Mutating an antibody Fv against an allophanate hydrolase C-terminal domain-containing protein

The surface our antibody covers is a patch of short strands and loops. On one side lies a largely nonpolar stretch with backbone groups open to hydrogen bonding, and beside it is an acidic turn. The target is an allophanate hydrolase C-terminal domain-containing protein from Streptomycetaceae, and we may be looking at just one domain of it. Every structure and outcome here comes from a computer model of the interface, not from measurement.

Target sequence: MPRIFFNGQAMVGGPFHAKVADALIGPARTAPGYRFFSIDHSGGTDVCPGLLPDPTVDTAIEGELYDISLERLRDDVLPGEPRELELGVITLEDGSACFSMLLARGEAERGVHREITHHGGWRAYLATLGRTA

Starting Fv: VH: EVQLQESGPSLVKPSQTLSLTCSVTGDSFFSKSWSWIRKFPGNKLEYMGYIGQFSSPDYHPSLKSRISITRDTSKNQHYLQLSSVTTEDTATYYCANRYLEYWGEGTLVTVSA VL: DIVLTQSPATLSVTPGDSVSLSCRASQSILQFLHWYQQKSHESPRLLIKYASVLMSGIPSRFSGSGSGTDFTLSINSVETEDFGMYFCQQLGSLPYTFGGGTKLEIK

Modelled complex:
Amino acid sequence: MPRIFFNGQAMVGGPFHAKVADALIGPARTAPGYRFFSIDHSGGTDVCPGLLPDPTVDTAIEGELYDISLERLRDDVLPGEPRELELGVITLEDGSACFSMLLARGEAERGVHREITHHGGWRAYLATLGRTA
Amino acid sequence: EVQLQESGPSLVKPSQTLSLTCSVTGDSFFSKSWSWIRKFPGNKLEYMGYIGQFSSPDYHPSLKSRISITRDTSKNQHYLQLSSVTTEDTATYYCANRYLEYWGEGTLVTVSA
Amino acid sequence: DIVLTQSPATLSVTPGDSVSLSCRASQSILQFLHWYQQKSHESPRLLIKYASVLMSGIPSRFSGSGSGTDFTLSINSVETEDFGMYFCQQLGSLPYTFGGGTKLEIK
């Protein structure tokens, strides 16, 4: 069964969680070597995170691991993802590999996304904004 | 199917170090986080900590000064050491995966002079 | 630490009865709650993961519900093999913690 790491709006309590709730494996964390960004979709409160591999850092990012078939990935997950993100493969802290949505190539170089790596995860970041999801 | 088995001495004297081994077999031994849990007399369960492959172990704060969890991936084993034990450390010790879905059979360790 | 309070401590029933076991968390753990059964001389057996997801091989008479702070394990028509200890455990915050247990016993 393919696995995917969600770090934003599909997590428990998030607005898209219902689509994947039955597939939850559990809380998870990336291996060291990942940065984390908030992507602000124009004009608003519609923000989502972006994960970026960076072997020069030792930071790890909190999220959730899910069992998801390739069919569900194609049909239920990928169509809803914003253009700033692309599907990739990451390493988790237990050494295993899984799918994850990553900040698309070139997006980090644009300099327009807020780096939120030091918060360690999306829920922690949202808490600094006074939000629960 | 994942199988876990604890092993080690069943009797430890106060002030010594308790040392246990968890042996893992089955499909998921290549890249997993492993946990230790203990059950005291009276049915009280305590999560002790876990170790992942690329991260430092994460320990229960009350045990942090005397616990060590390590692993040997070439042997598919992980290890618990608890130093300076007292009779209050008498418990059945279990190893499990990170999400506590698969548990070993458990091993009773008695701390007695 | 998050405290999990299980009630009742003991529940005496006749086979065929339907029962509910309660677990209450001292703060929200979202859906990050597991239910275990433990019989004498056995390891804990995971019944329900993440509040409501039935584990493979567990009879459908078991179900779980709740989120946030209040959780329930239900057994519809208790069978003789169901007697034993039941524990809840949270995975919402480290350190993970367990409830004190509910003993399900024959009346």

H: marks the antibody's heavy chain and L: its light chain, each numbered sequentially, and residues without a prefix belong to the target. At the start, CDR-H3 and the light chain cover the stretch from Leu24 to Pro27, CDR-L1 reaches Val12, and CDR-H2 meets the turn from Glu93 to Gly95. Each step mutates the current lead, the best design so far, and is compared with it.

Step 1. H:Tyr99Trp is predicted to bind far better than the starting design. In CDR-H3, the tyrosine lies against Ile25, Gly26 and Pro27 and hydrogen-bonds to the Pro27 backbone. Tryptophan keeps that bond and trades the packing on Pro27 for packing on Leu65. Its larger ring system probably covers this nonpolar patch more fully while still offering a donor. This becomes the current lead.

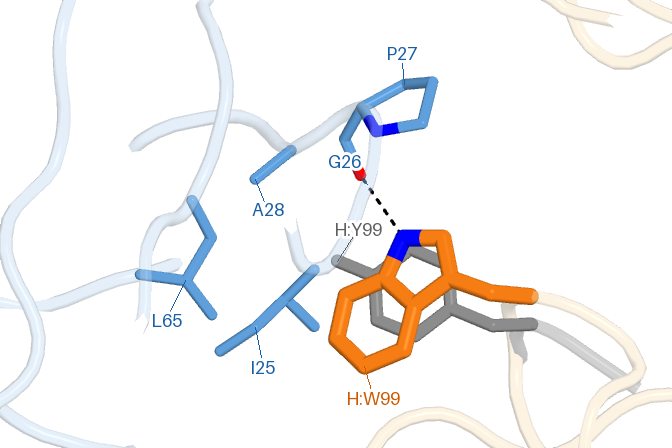
H:Tyr99Trp beside Ile25, Gly26, Pro27 and Leu65, with the old side chain in gray, the new one in orange and target residues in blue. These views use one predicted model apiece and draw its polar contacts as dashes; some don't hold up in repeat predictions, and the text doesn't count them.

Step 2. H:Gln53Gly leaves predicted binding about the same. This CDR-H2 glutamine rests on Asp94 and Gly95, and glycine gives up those contacts. The backbone-to-backbone hydrogen bond with Glu93 survives, which suggests that the main chain matters more here than the side chain. The lead stays as it is.

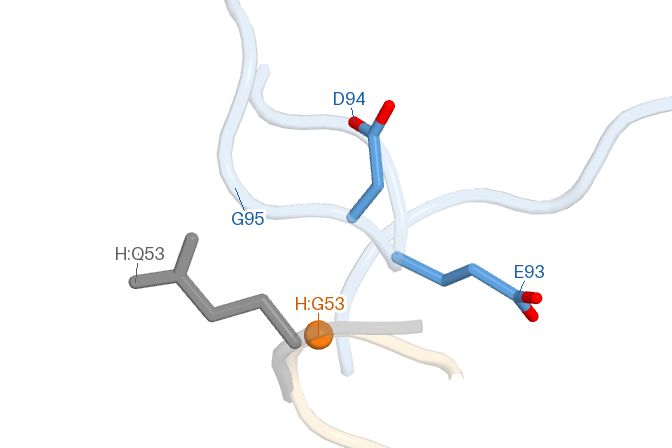
H:Gln53Gly next to Glu93, Asp94 and Gly95.

Step 3. With L:Tyr50Phe, the prediction is essentially unchanged. The ring, in CDR-L2, still covers Leu24, Ile25 and Gly26, but without the hydroxyl it loses the hydrogen bond to the Ile25 backbone. Meanwhile L:Leu91 gains contact with Pro27, which may compensate. We keep the tyrosine.

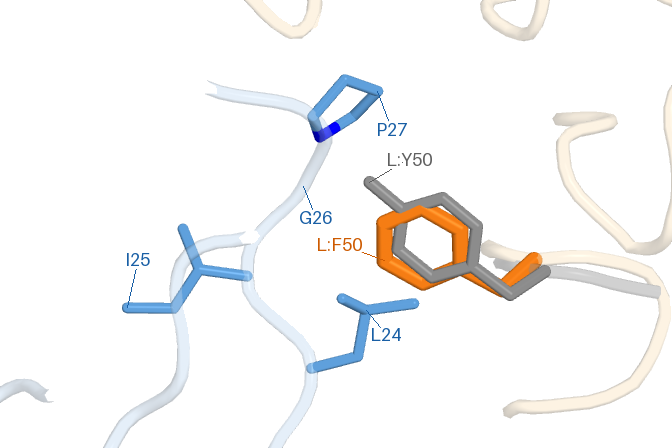
L:Tyr50Phe along the stretch from Leu24 to Pro27.

Step 4. Next comes H:Glu101Leu, and it is predicted to bind better. The CDR-H3 glutamate only grazes Ile25, whereas leucine settles against it, and a hydrocarbon side chain is plausibly a better neighbor for isoleucine than a charge is. Other contacts shift too: H:Phe29 reaches Arg3 and Leu65, H:Lys32 meets Ser96, and H:Tyr50 loses its hydrogen bond to Glu93. The leucine joins H:Trp99 in the current lead.

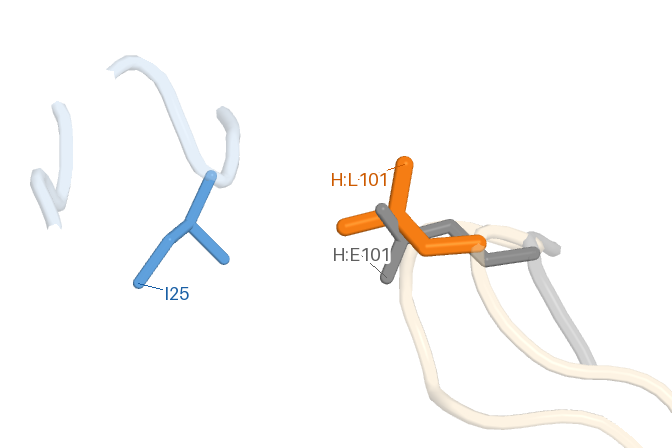
H:Glu101Leu beside Ile25.

Step 5. H:Trp99Glu gives a design predicted to bind far worse. No reliable pose emerges, so we cannot say where the glutamate sits. We can infer that a charged side chain, lacking both the broad ring and the donor, is a poor match for Ile25, Leu65 and the Pro27 backbone. Tryptophan stays.

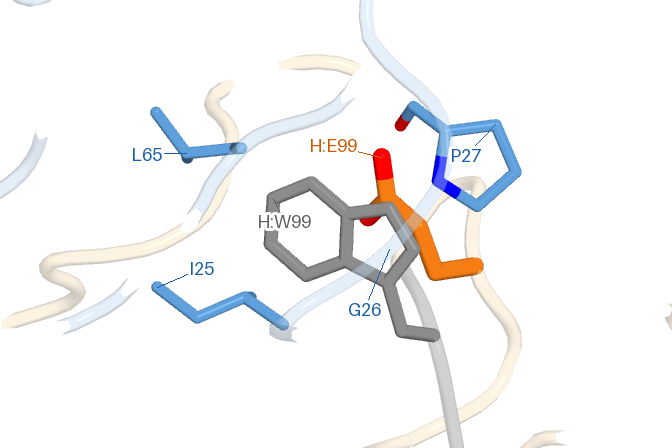
H:Trp99Glu with Ile25, Gly26, Pro27 and Leu65.

Step 6. H:Gln53Ala makes no real difference to predicted binding. Alanine holds the backbone hydrogen bond with Glu93 and still touches Asp94, though it loses Gly95, and H:Phe29 comes away from Leu65. As with glycine, a shorter side chain seems to be tolerated at this turn. The lead is unchanged.

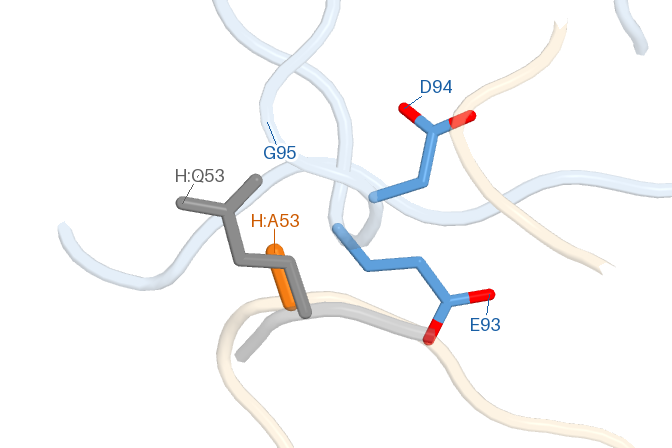
H:Gln53Ala next to Glu93, Asp94 and Gly95.

Step 7. We return to L:Tyr50Phe, now alongside H:Leu101, and it is predicted to bind worse. Again the ring stays in place and the bond to the Ile25 backbone goes. This time L:Leu91 gains nothing, and H:Phe29 leaves Leu65, a loss that carried no clear cost in step 6. The value of the hydroxyl apparently depends on the rest of the interface. We retain it.

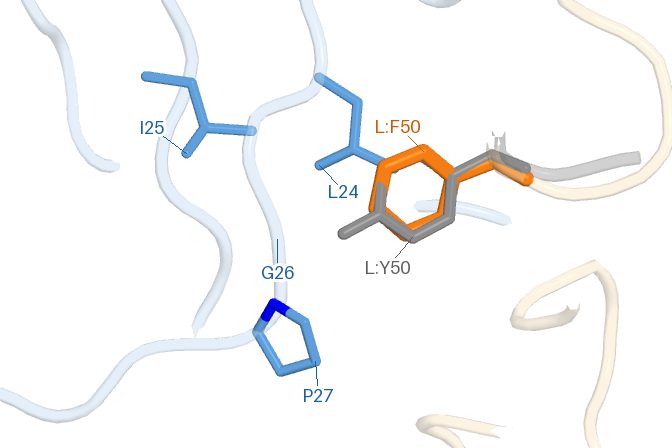
L:Tyr50Phe with Leu24, Ile25, Gly26 and Pro27.

Step 8. The reversal H:Trp99Tyr is predicted to bind far worse. Tyrosine still hydrogen-bonds to the Pro27 backbone and lies on Ile25, Gly26 and Pro27, but it falls short of Leu65. Since both residues make the bond, the advantage of tryptophan likely lies in its size and reach. The lead keeps it.

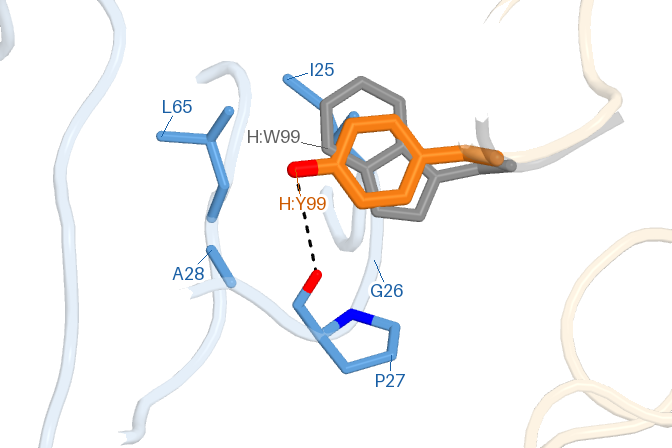
H:Trp99Tyr among Ile25, Gly26, Pro27, Ala28 and Leu65.

Step 9. For H:Phe54Ile, predicted binding holds roughly level. The CDR-H2 phenylalanine spreads over Ala31, Pro32, Thr91, Glu93 and Gly95, with a backbone hydrogen bond to Glu93. Isoleucine loses that bond and touches only Glu93, Asp94 and Gly95, while H:Gln53 slips off Gly95. The wider reach of the ring seems dispensable, but the mutation is not adopted.

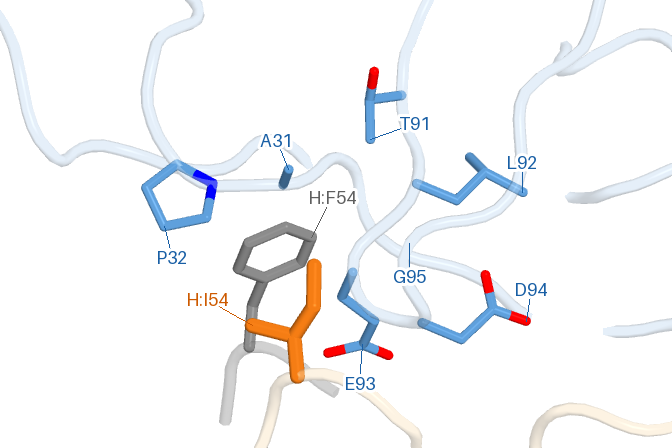
H:Phe54Ile with Ala31, Pro32, Thr91 and the turn from Glu93 to Gly95.

Step 10. H:Tyr50Phe, on the heavy chain this time, is predicted to bind about as well as the current lead. This CDR-H2 tyrosine lost its bond to Glu93 in step 4 and now only brushes it. Phenylalanine makes no lasting contact, so there was probably little left to lose. The lead stands.

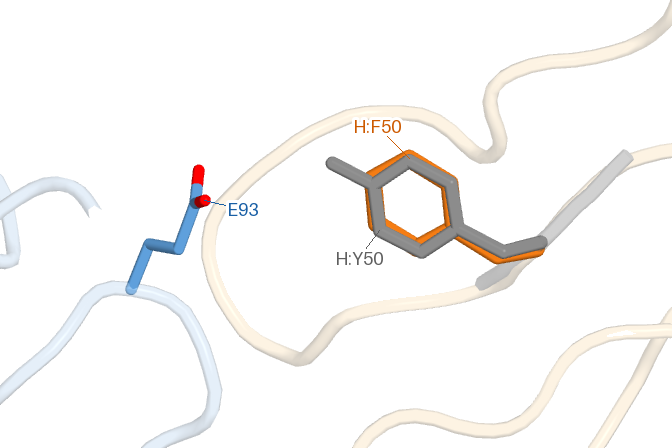
H:Tyr50Phe near Glu93.

Step 11. L:Phe32Asp is predicted to bind far worse. In CDR-L1, the phenylalanine lies against Val12 and Pro27; with aspartate, the model finds no convincing arrangement of the complex. A short, charged side chain presumably cannot cover these nonpolar residues, and nearby Glu64 may repel it. We discard the mutation.

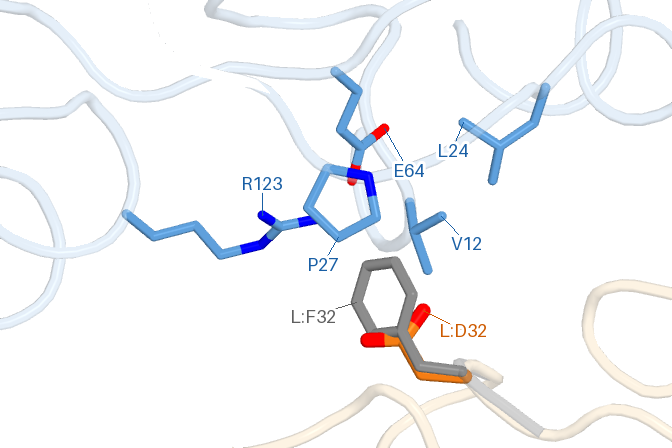
L:Phe32Asp with Val12, Pro27, Glu64 and Arg123.

Step 12. Together, H:Lys32Leu + H:Ser55Ala + L:Tyr50Phe are predicted to bind worse. In CDR-H1, leucine keeps the lysine's contacts with Asp94 and Ser96 and adds Gly95, but removes a positive charge beside the acidic turn. Alanine, in CDR-H2, drops the serine's hydrogen bond to Glu93. Phenylalanine again loses the bond to Ile25, and H:Phe29 leaves Leu65. L:Tyr50Phe alone was already unfavorable in this lead, so we cannot tell what the other two contribute. None is kept.

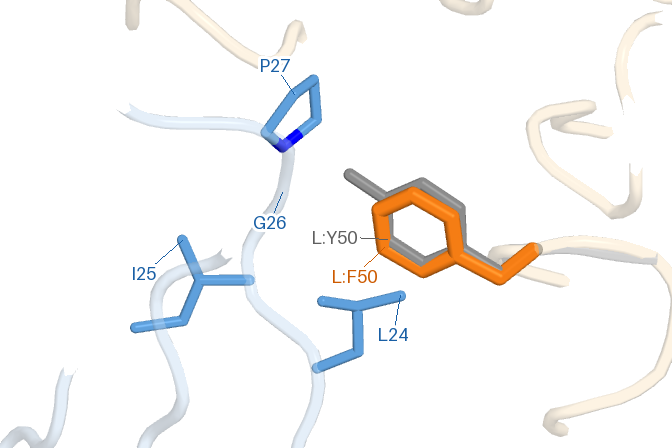
L:Tyr50Phe against Leu24, Ile25, Gly26 and Pro27.

Step 13. The combination H:Phe54Asn + H:Trp99Tyr + L:Gln31Gly is also predicted to bind worse. Asparagine gives up the ring's broad packing but hydrogen-bonds to the Glu93 backbone, while its own backbone pairs with Asp94. Tyrosine again misses Leu65, and glycine in CDR-L1 loses most of the glutamine's contact with Val12. H:Phe29 leaves Arg3 and Leu65, and H:Lys32 leaves Asp94. Given step 8, the missing tryptophan is the likely cause, though the drop is smaller here. We stay with the current lead.

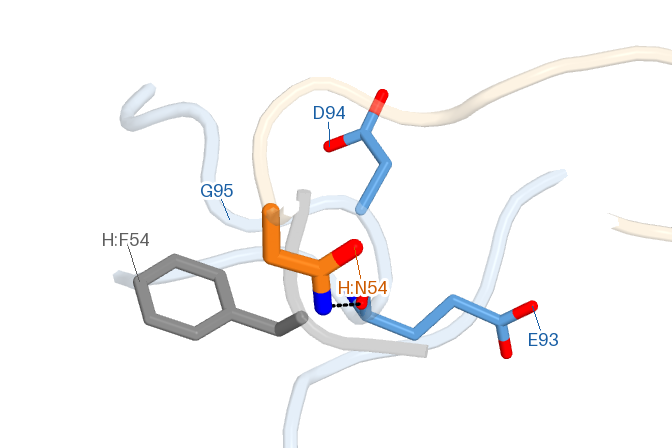
H:Phe54Asn at Glu93, Asp94 and Gly95, with the old binder laid onto the new pose.

Step 14. With H:Arg98Gly, the design is predicted to bind far worse. This CDR-H3 arginine forms a salt bridge with Glu93, and glycine has no stable contact to offer in its place. H:Lys32 gains a backbone hydrogen bond to Asp94 but leaves Ser96, and H:Phe29 loses Arg3 and Leu65. The charge pair looks like an anchor, so arginine remains.

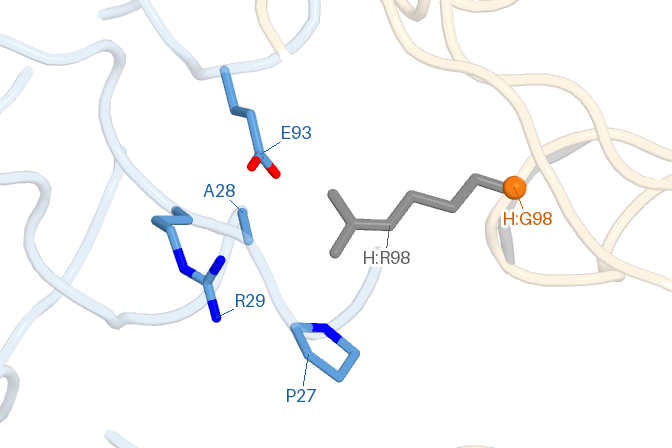
H:Arg98Gly with Pro27, Ala28, Arg29 and Glu93.

Step 15. H:Arg98Asn is predicted to bind worse. Shorter and uncharged, asparagine also loses the salt bridge and finds no regular partner, while H:Phe29 leaves Leu65 and H:Lys32 leaves Ser96. The penalty is milder than with glycine, perhaps because glycine also loosens the loop. Both results point to a long, positive side chain, and we keep arginine.

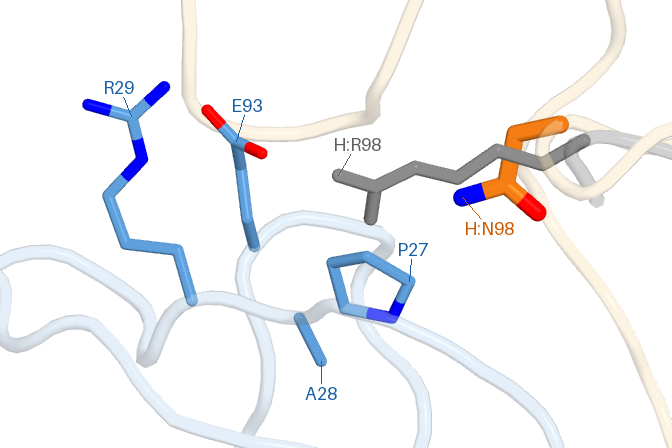
H:Arg98Asn with Pro27, Ala28, Arg29 and Glu93.

Step 16. H:Phe30Gly + H:Phe54Asn + L:Phe32Tyr is predicted to bind better. In CDR-H1, a ring that hardly meets Arg3 gives way to a glycine whose backbone hydrogen-bonds to it. Asparagine again exchanges broad packing for bonds to the backbone of Glu93 and Asp94. The tyrosine still covers Val12 and Pro27, and now also lies against Glu64 and hydrogen-bonds to Glu64 and Arg123.

Around them, H:Ser33 bonds to Asp94, and H:Gln53 pairs its backbone with Asp94 and touches Ser96. H:Phe29 loses Arg3 and Leu65, and H:Lys32 loses Asp94. The richer polar network plausibly explains the gain, but no mutation here is tested alone, so none can take the credit. All three enter the current lead.

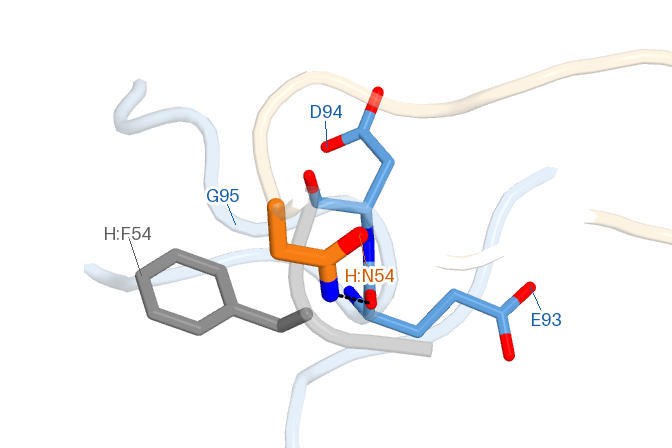
H:Phe54Asn beside Glu93, Asp94 and Gly95, with the old binder laid onto the new pose.

Step 17. H:Lys32Tyr + H:Gln53His + L:Leu91Trp is predicted to bind far worse. Beforehand, the lysine touches Ser96, the glutamine sits along Asp94, Gly95 and Ser96, and the CDR-L3 leucine just skims Pro27. Afterward there is no trustworthy pose to inspect. The added rings may crowd the interface, but we cannot single one out. None is carried forward.

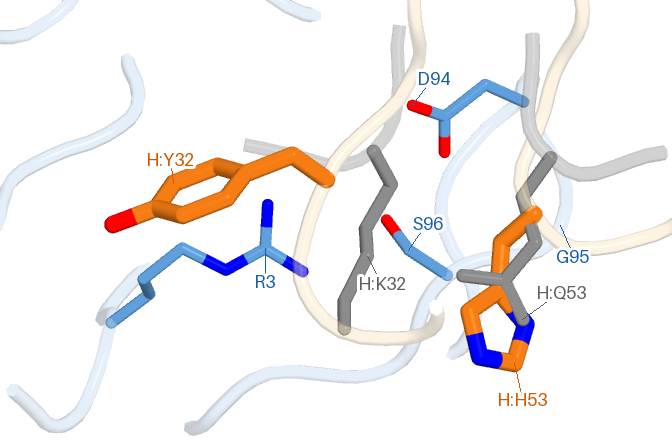
H:Gln53His and H:Lys32Tyr with Arg3, Asp94, Gly95 and Ser96.

The best design overall is therefore the one from step 16, carrying H:Phe30Gly + H:Phe54Asn + H:Tyr99Trp + H:Glu101Leu + L:Phe32Tyr. It is predicted to bind far better than the starting Fv, and its interface is modelled with confidence.

Final Fv: VH: EVQLQESGPSLVKPSQTLSLTCSVTGDSFGSKSWSWIRKFPGNKLEYMGYIGQNSSPDYHPSLKSRISITRDTSKNQHYLQLSSVTTEDTATYYCANRWLLYWGEGTLVTVSA VL: DIVLTQSPATLSVTPGDSVSLSCRASQSILQYLHWYQQKSHESPRLLIKYASVLMSGIPSRFSGSGSGTDFTLSINSVETEDFGMYFCQQLGSLPYTFGGGTKLEIK

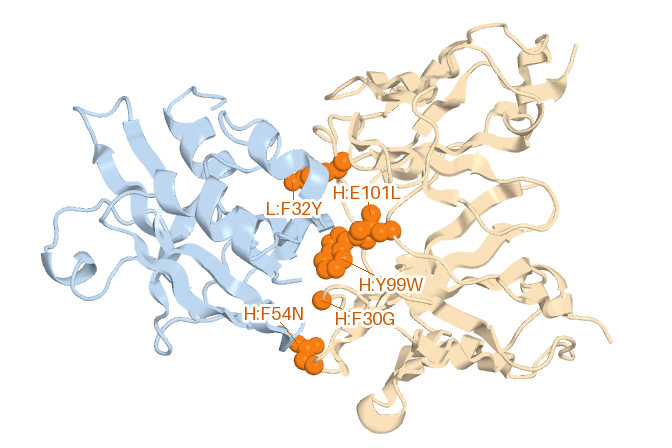
The whole final complex, with the target in pale blue, the binder in pale orange and side chains that differ from the start as orange spheres.

So what does this target want? On the nonpolar patch, the predictions favor H:Trp99, a large aromatic that spans Ile25, Gly26 and Leu65 while bonding to the Pro27 backbone, with hydrophobic H:Leu101 against Ile25. They favor a ring at light-chain position 32 over Val12 and Pro27, and L:Tyr50, whose hydroxyl meets the Ile25 backbone, although its value depends on context.

At the acidic turn, the predictions favor the positive charge of H:Arg98 opposite Glu93. Heavy-chain positions 53 and 54 tolerate smaller side chains and, in the best design, bond to the target's backbone. H:Gly30, H:Asn54 and the hydroxyl of L:Tyr32 are supported only as a set.

The predictions argue against acidic residues in place of the aromatics at heavy-chain position 99 and light-chain position 32, against shrinking H:Trp99 or removing the charge of H:Arg98, and against adding bulky rings all at once at heavy-chain positions 32 and 53 and light-chain position 91.